Mutations at a nanobody interface with a bacterial DUF4783 domain

The target was a bacterial DUF4783 domain-containing protein: MNMFYGFLTTLLISFGLSGDIPYATIQRGMETNDAHALVQLGKDKILLQVPGSDGAYPLAQAEMILQSFFQKNPRGTFVFRYKNTKSADGAGTVIGSYVCKGSSYRSTFQFRSGKYETKLESIGIVKE

The starting binder was a nanobody of 112 residues: EVQLVESGGGLVQAGGSLRLSCVASGILVSDVVLAWYRQPPGNERDWVATIARDKTDYADSVKGRFTVSRDNAKNTLYLQMNSLEPEDTATYYCWDILESIWGQGTLVTVSS

In silico complex, binder last:
Amino acid sequence: MNMFYGFLTTLLISFGLSGDIPYATIQRGMETNDAHALVQLGKDKILLQVPGSDGAYPLAQAEMILQSFFQKNPRGTFVFRYKNTKSADGAGTVIGSYVCKGSSYRSTFQFRSGKYETKLESIGIVKE
Amino acid sequence: EVQLVESGGGLVQAGGSLRLSCVASGILVSDVVLAWYRQPPGNERDWVATIARDKTDYADSVKGRFTVSRDNAKNTLYLQMNSLEPEDTATYYCWDILESIWGQGTLVTVSS
Repeated sequence: MNMFYGFLTTLLISFGLSGDIPYATIQRGMETNDAHALVQLGKDKILLQVPGSDGAYPLAQAEMILQSFFQKNPRGTFVFRYKNTKSADGAGTVIGSYVCKGSSYRSTFQFRSGKYETKLESIGIVKE
Repeated sequence: EVQLVESGGGLVQAGGSLRLSCVASGILVSDVVLAWYRQPPGNERDWVATIARDKTDYADSVKGRFTVSRDNAKNTLYLQMNSLEPEDTATYYCWDILESIWGQGTLVTVSS
């Protein structure tokens, strides 16, 4: 479930005013290589830094880029390293490690709060 | 520690030009995806432009008027803003997609 909503004075930590960061979706998406589920957390575009592809992309293109990454790095394990929800503008950052076949990738997901929803703004995946 | 420090804002008349700077420390501007955002008074932050290794992208509202660039030797990101309009009035921020720290930004006011 959607835990709204915590902390009105802190929430500015986890809300919403807007929805929670979907940690379970992030972990499952990475571990099951579900590029579609990950990009659907965004709205219009996602800023990407992924091996071989950097830039701002519409969701469909971002999905193809992530699919290509997962085809080369299938079924890894994702471990959260850092979870933070900033109170000032509702932004949140999730950092984890995606480990596949002896390679480890630092994976950064950044979220921003809009008027009606928290959305994924960027994905960075960088070899460690 | 990563820091991005914006400067170069000011008051300018419509039709004028201004160049913003974002000095980075703790990262190399050549190695990361960086973006300019702006926050008009009383509104949410809006994406303006993105620079990646081989690609630049712009919001439709600024295409042809704004140019993002970088100087790797100075570790600095630039936003050249031409043909400014009152609707460009905002606080401008640079942002690193791998780190989630926003600075104070730099205010641009475009008078008619």

The site lay mostly on the target's strands, including Lys45, Leu47 to Gln49, Asp54 to Tyr57, Arg106, Gln110, Arg112 and Glu121 to Gly124, with Gly114 and Lys115 in a loop. The nanobody met it with all three CDR loops and with framework residues Tyr37, Glu44, Arg45 and Trp47. Numbering runs sequentially along each chain and follows no antibody scheme. All structures and outcomes here were computed, and no affinity was measured. Each design was made from, and compared with, the best so far, called the reference. Mutated residues always belong to the binder.

The first design combined Lys55Pro in CDR2 with Ile97Ala and Leu98Trp in CDR3. Lys55 had hydrogen-bonded to the backbone of target Ala56 and rested on Tyr57. Ile97 had lain against target Leu47, Leu48, Gln49 and Ser122, with a backbone hydrogen bond to Gln110, while Leu98 had touched Gly124 and Val126. Predicted affinity was far lower, and no reliable binding pose emerged. Proline cannot donate lysine's hydrogen bond, alanine covers little surface and tryptophan needs room, so any of them could have been responsible.

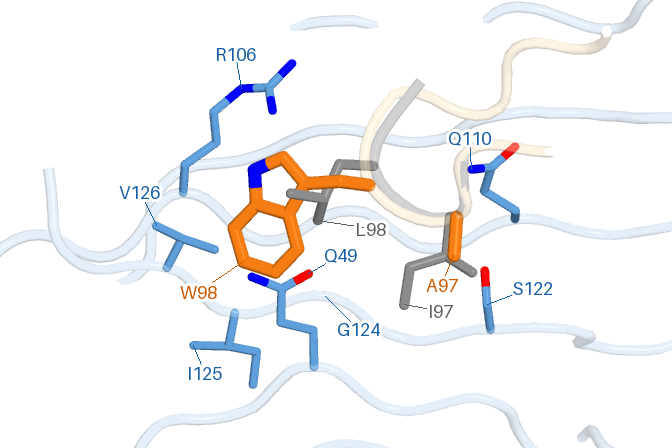
Leu98Trp and Ile97Ala overlaid on the reference pose near target Gln49, Gln110 and Gly124, with old side chains gray, new ones orange and target residues blue. The close-ups each come from a single predicted structure, whose polar contacts are dashed; a bond that most other predictions lack is treated as absent in the text.

The next design carried Asp31Val in CDR1 and Trp95Pro and Ser100Gln in CDR3. The Asp31 backbone had hydrogen-bonded to target Gln49, Trp95 had leaned on Gln110 and Glu121, and Ser100 had touched Thr93. Predicted affinity fell sharply. The complex could not be modelled confidently, perhaps because proline distorted the base of CDR3.

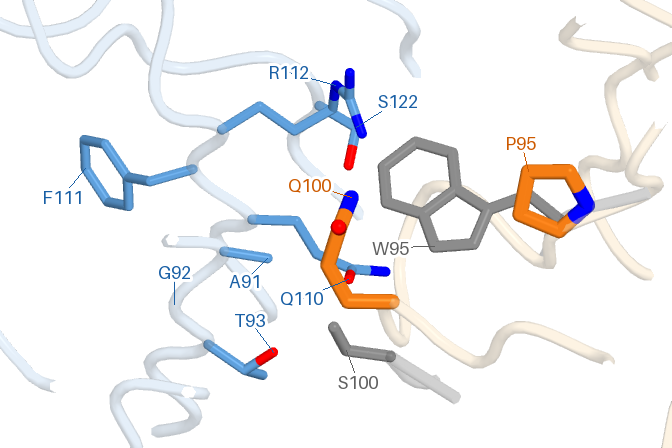
Ser100Gln and Trp95Pro overlaid on the reference pose near target Thr93 and Gln110.

Val33Leu in CDR1 was then joined by Trp95Thr and Leu98Ile. Val33 had contacted target Gln49 and Asp54, its backbone hydrogen-bonding to Gln49; Trp95 had met Gln110 and Glu121, and Leu98 had met Gly124 and Val126. Predicted affinity was higher, and this design became the reference. Leu33 now reached target Leu47 and Gly55, while Ile98 sat against Gln49 and Gly124 and took up a backbone hydrogen bond to Gln110. Binder Glu99 lost its own bond to that glutamine, Ile97 left target Leu48 and Gln49, and Thr95 made no persistent contact. The longer leucine may have covered the hydrophobic Leu47 better, and isoleucine's branching near the backbone may have favored an extended CDR3, but the mutations were not tested separately.

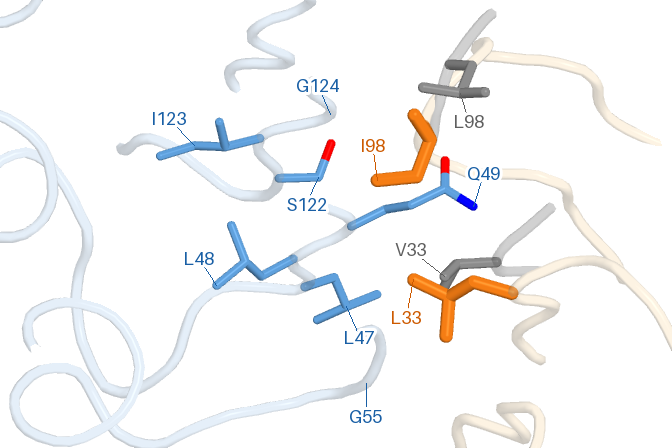
Leu98Ile and Val33Leu beside target Leu47, Gln49, Gly55 and Gly124.

Val29Asp changed a CDR1 residue with no lasting target contact, and Ile98Leu changed the one against target Gln49, Gly124 and Gln110. The pair gave much lower predicted affinity and an uncertain pose. Leucine had served at 98 in the starting design, so it may have suited only the earlier arrangement, or the new charge may have unsettled CDR1.

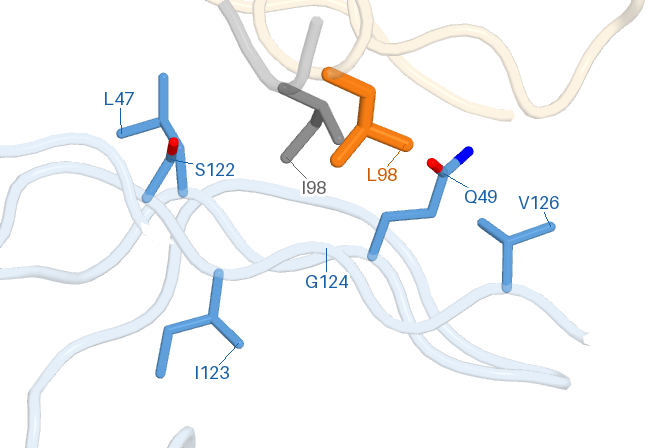
Ile98Leu overlaid on the reference pose near target Gln49 and Gly124.

Leu33Val, Ile97Leu and Ile98Leu exchanged one aliphatic residue for another at positions touching target Leu47 and Gly55, Leu47 and Ser122, and Gln49 and Gly124, respectively. Predicted affinity dropped steeply, with no dependable pose. Since all three stayed hydrophobic, length and branching probably mattered.

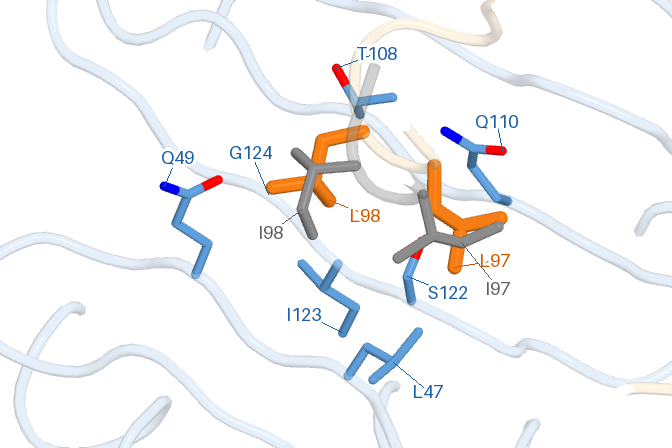
Ile98Leu and Ile97Leu near target Leu47, Gln49, Ser122 and Gly124.

Thr50Leu and Ala52His in CDR2 accompanied Ile98Lys. Thr50 had grazed target Leu47 and Ala56, Ala52 had adjoined Asp54, and Ile98 had covered Gln49 and Gly124. The result was a far lower predicted affinity, and the binder could not be placed reliably. Larger residues may have crowded CDR2, and lysine brought charge to a previously nonpolar position.

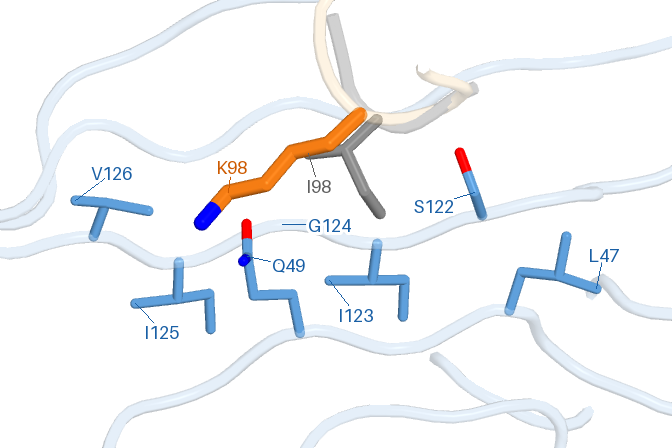
Ile98Lys overlaid on the reference pose near target Gln49 and Gly124.

Arg53Tyr and Ile98Tyr introduced aromatic rings where CDR2 had brushed target Asp54 and CDR3 had met Gln49 and Gly124. Predicted affinity was much lower, and the pose was unresolved. A ring may have been too broad at 98, or the loss of positive charge near the target's aspartate may have counted.

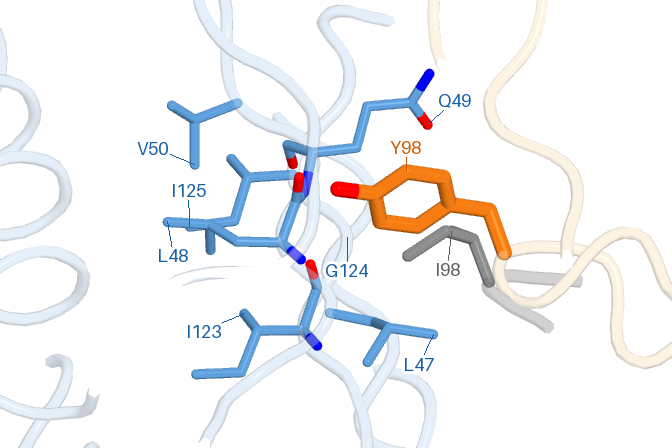
Ile98Tyr overlaid on the reference pose near target Leu47, Gln49 and Gly124.

Ala35Asp altered a CDR1 residue lightly touching target Leu47, and Asp57Val a CDR2 residue resting on Ala56. A large fall in predicted affinity followed, without a trustworthy pose. A carboxylate beside the target's leucine would plausibly be costly to bury, although the valine may also have contributed.

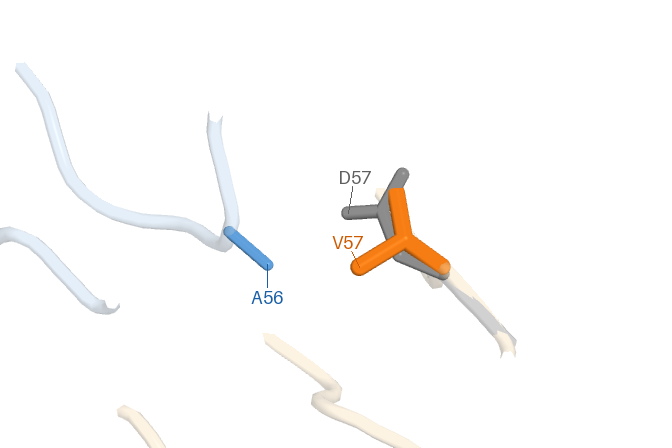
Asp57Val overlaid on the reference pose beside target Ala56.

Leu33Ile was paired with Glu99Ala in CDR3. Leu33 had lain on target Leu47 and Gly55, and Glu99 had formed a salt bridge with Arg106. Predicted affinity was far lower, and the binding mode became uncertain. Alanine cannot keep that charge pair, and isoleucine may have fitted less well than leucine.

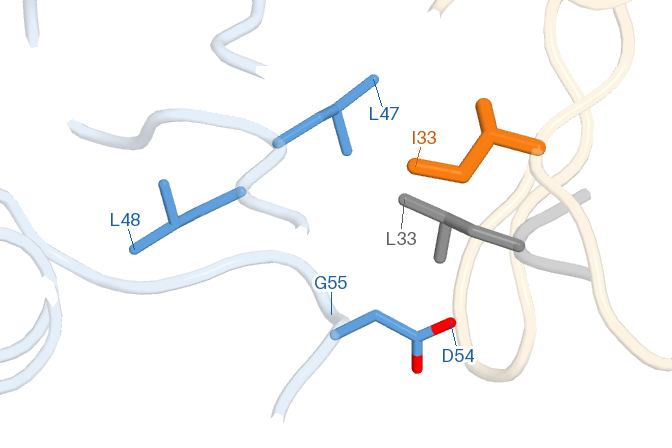
Leu33Ile beside target Leu47, Asp54 and Gly55.

Ile98Leu and Glu99Asp made conservative changes to the residue on target Gln49 and Gly124 and to the partner of Arg106. These lowered predicted affinity greatly and left no convincing pose. Aspartate keeps the charge but is shorter and may have fallen short of the arginine. However, Ile98Leu had also featured in earlier losses.

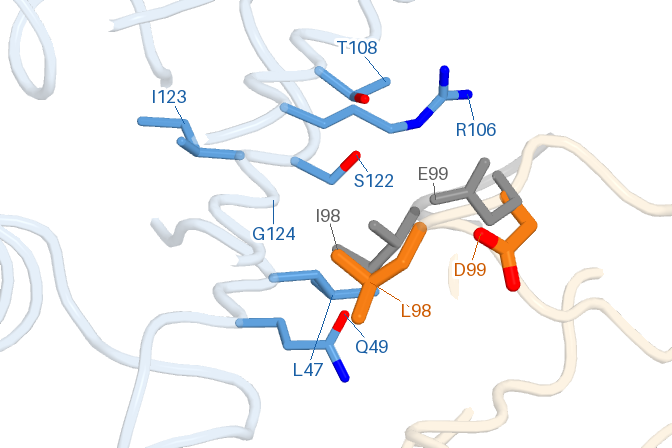
Ile98Leu and Glu99Asp overlaid on the reference pose near target Gln49, Arg106 and Gly124.

Another design combined Leu34Met, Lys55Arg and Ser100Asp. Leu34 in CDR1 had made no regular target contact, Lys55 had engaged the backbone of target Ala56 and the side of Tyr57, and Ser100 had skimmed Gln110. Predicted affinity declined sharply, with no secure pose. The contacts did not explain this well, although arginine may have been unable to copy lysine's hydrogen-bond geometry.

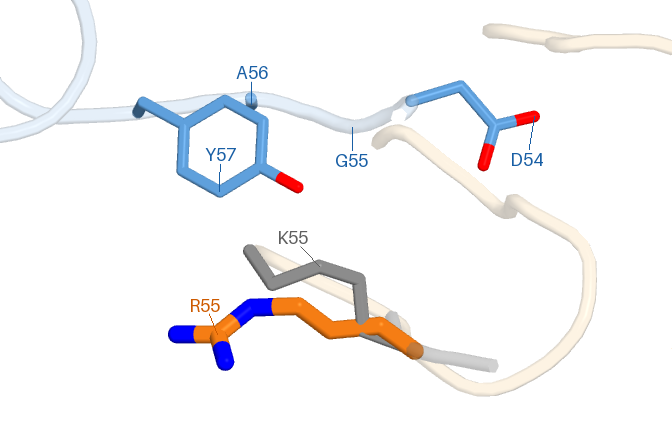
Lys55Arg overlaid on the reference pose near target Ala56 and Tyr57.

Asp96Asn and Ile97Val changed neighbors in CDR3. Asp96 had had no stable target contact, whereas Ile97 had touched target Leu47 and Ser122. Predicted affinity rose, and both mutations were carried into a new reference. Asn96 remained uninvolved, Val97 kept Leu47 but gave up Ser122, and binder Leu33 gained contact with target Asp54. Trimming the side chain while keeping its branching may have let the binder settle closer, or removing a charge may have helped the loop. Neither effect was isolated.

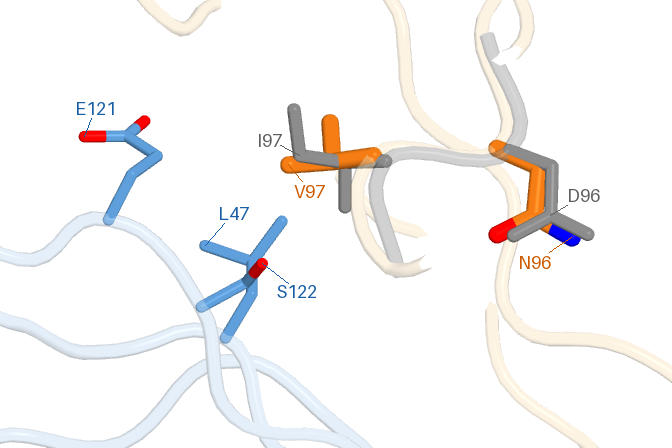
Ile97Val and Asp96Asn near target Leu47, Glu121 and Ser122.

Ala35Gly and Ala52Arg replaced the alanines beside target Leu47 and Asp54, respectively. Predicted affinity was far below that of the reference, and the pose was unreliable. Arginine might have paired with the aspartate but probably lacked room, and glycine may have loosened the binder's backbone.

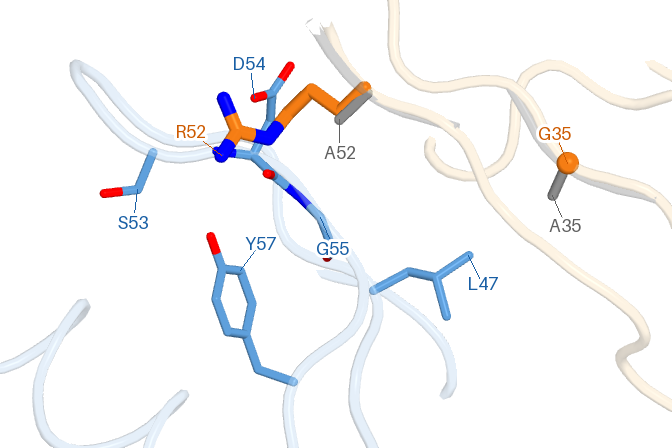
Ala52Arg and Ala35Gly overlaid on the reference pose near target Leu47 and Asp54.

Leu33Ile was next combined with Ile98Pro. Leu33 had spanned target Leu47, Asp54 and Gly55, and Ile98 had contacted Gln49 and Gly124 while hydrogen-bonding to Gln110. Predicted affinity fell a long way, and no pose was well supported. Proline lacks an amide hydrogen and restricts the backbone, which may have disrupted that bond, though the isoleucine could share the blame.

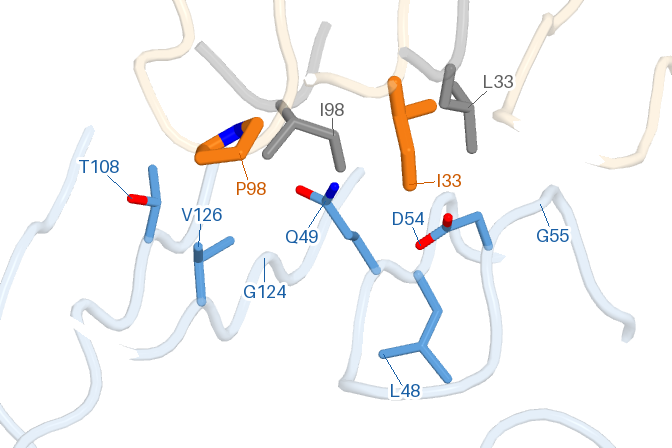
Ile98Pro and Leu33Ile near target Gln49, Asp54, Gly55 and Gly124.

Thr50Tyr, Arg53Leu and Asp57Leu all lay in CDR2. Thr50 had marginally touched target Leu47 and Ala56, Arg53 had grazed Asp54, and Asp57 had sat on Ala56. The design had much lower predicted affinity and could not be positioned with confidence. Added hydrophobic bulk may have been a poor match for this stretch of small and polar target residues.

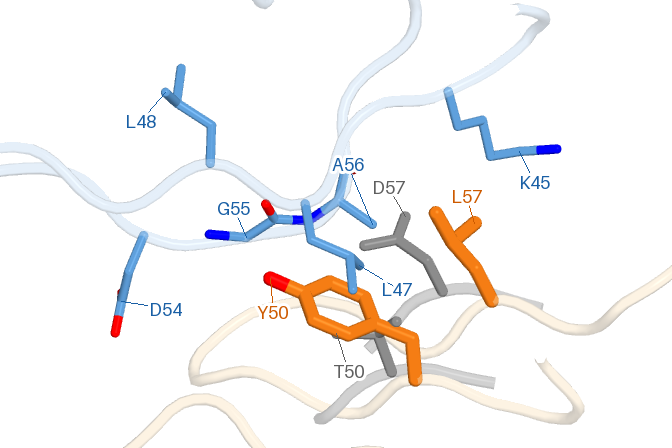
Thr50Tyr and Asp57Leu near target Lys45, Leu47 and Ala56.

Leu33Val came with Asp54Gly and Asp57Phe in CDR2. Leu33 had covered target Leu47, Asp54 and Gly55, the binder's own Asp54 had made no consistent contact, and Asp57 had met target Ala56. Predicted affinity was far lower, with an indeterminate pose. Valine may have given up the reach to Leu47, and phenylalanine may have crowded Ala56.

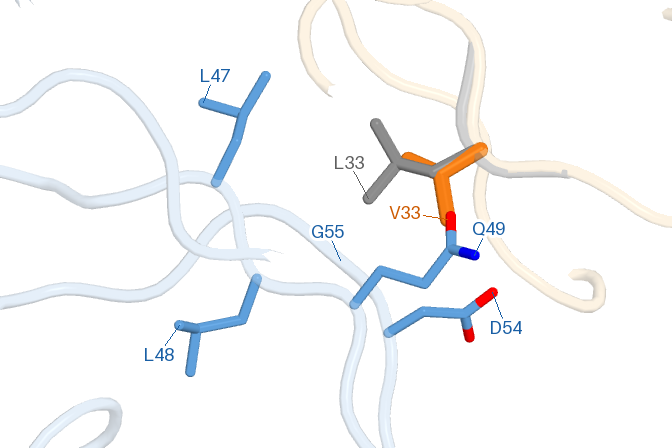
Leu33Val overlaid on the reference pose near target Leu47, Asp54 and Gly55.

Arg53Phe and Asp57Val replaced the charged CDR2 residues next to target Asp54 and Ala56. Predicted affinity decreased steeply, and no credible pose was found. Such modest contacts hardly explained the loss, but the charges may have supported the loop's shape or complemented the target.

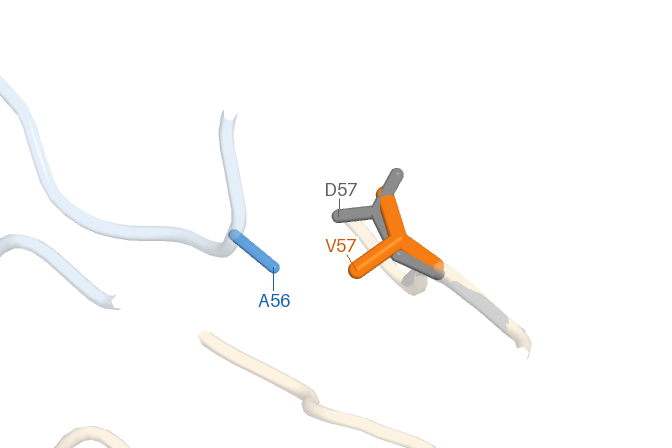
Asp57Val overlaid on the reference pose next to target Ala56.

The best design overall carried Val33Leu, Trp95Thr, Asp96Asn, Ile97Val and Leu98Ile. Its interface was confidently modelled, and its predicted affinity was far higher than that of the starting nanobody.

Its sequence was: EVQLVESGGGLVQAGGSLRLSCVASGILVSDVLLAWYRQPPGNERDWVATIARDKTDYADSVKGRFTVSRDNAKNTLYLQMNSLEPEDTATYYCTNVIESIWGQGTLVTVSS

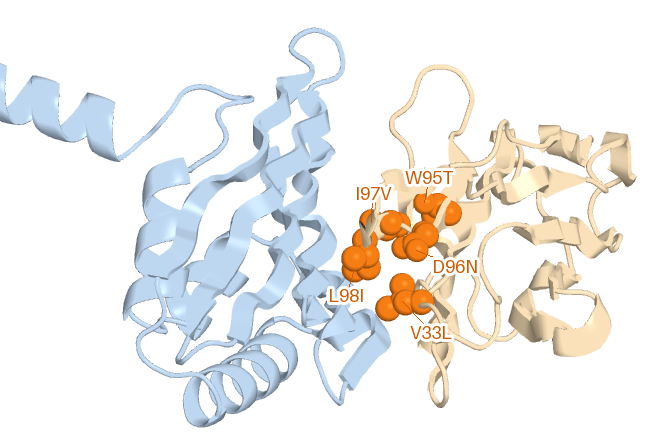
The final complex, with the target pale blue, the binder pale orange and side chains differing from the start as orange spheres.

For this target, the predictions favored closely fitted aliphatic residues: binder Leu33 and Val97 on target Leu47, and Ile98 against Gln49 and Gly124, with its backbone bonded to Gln110. Around these, they favored keeping Glu99 for the salt bridge to target Arg106, Lys55 for the Ala56 backbone and Tyr57, and a small Ala52 beside Asp54. The framework also contributed, with Tyr37 hydrogen-bonding to target Glu121, Glu44 to the Lys115 backbone, and Trp47 resting on Lys45 and Ala56. These framework positions were never varied, nor was Arg45, which lay close to the like-charged target Arg112. Tryptophan at 95 was dispensable. The predictions disfavored designs with prolines at the interface, aromatic or charged residues at 98, added bulk in CDR2, or hydrophobic replacements for Arg53 and Asp57. Because every design changed several residues, these preferences apply most securely to the combinations tested.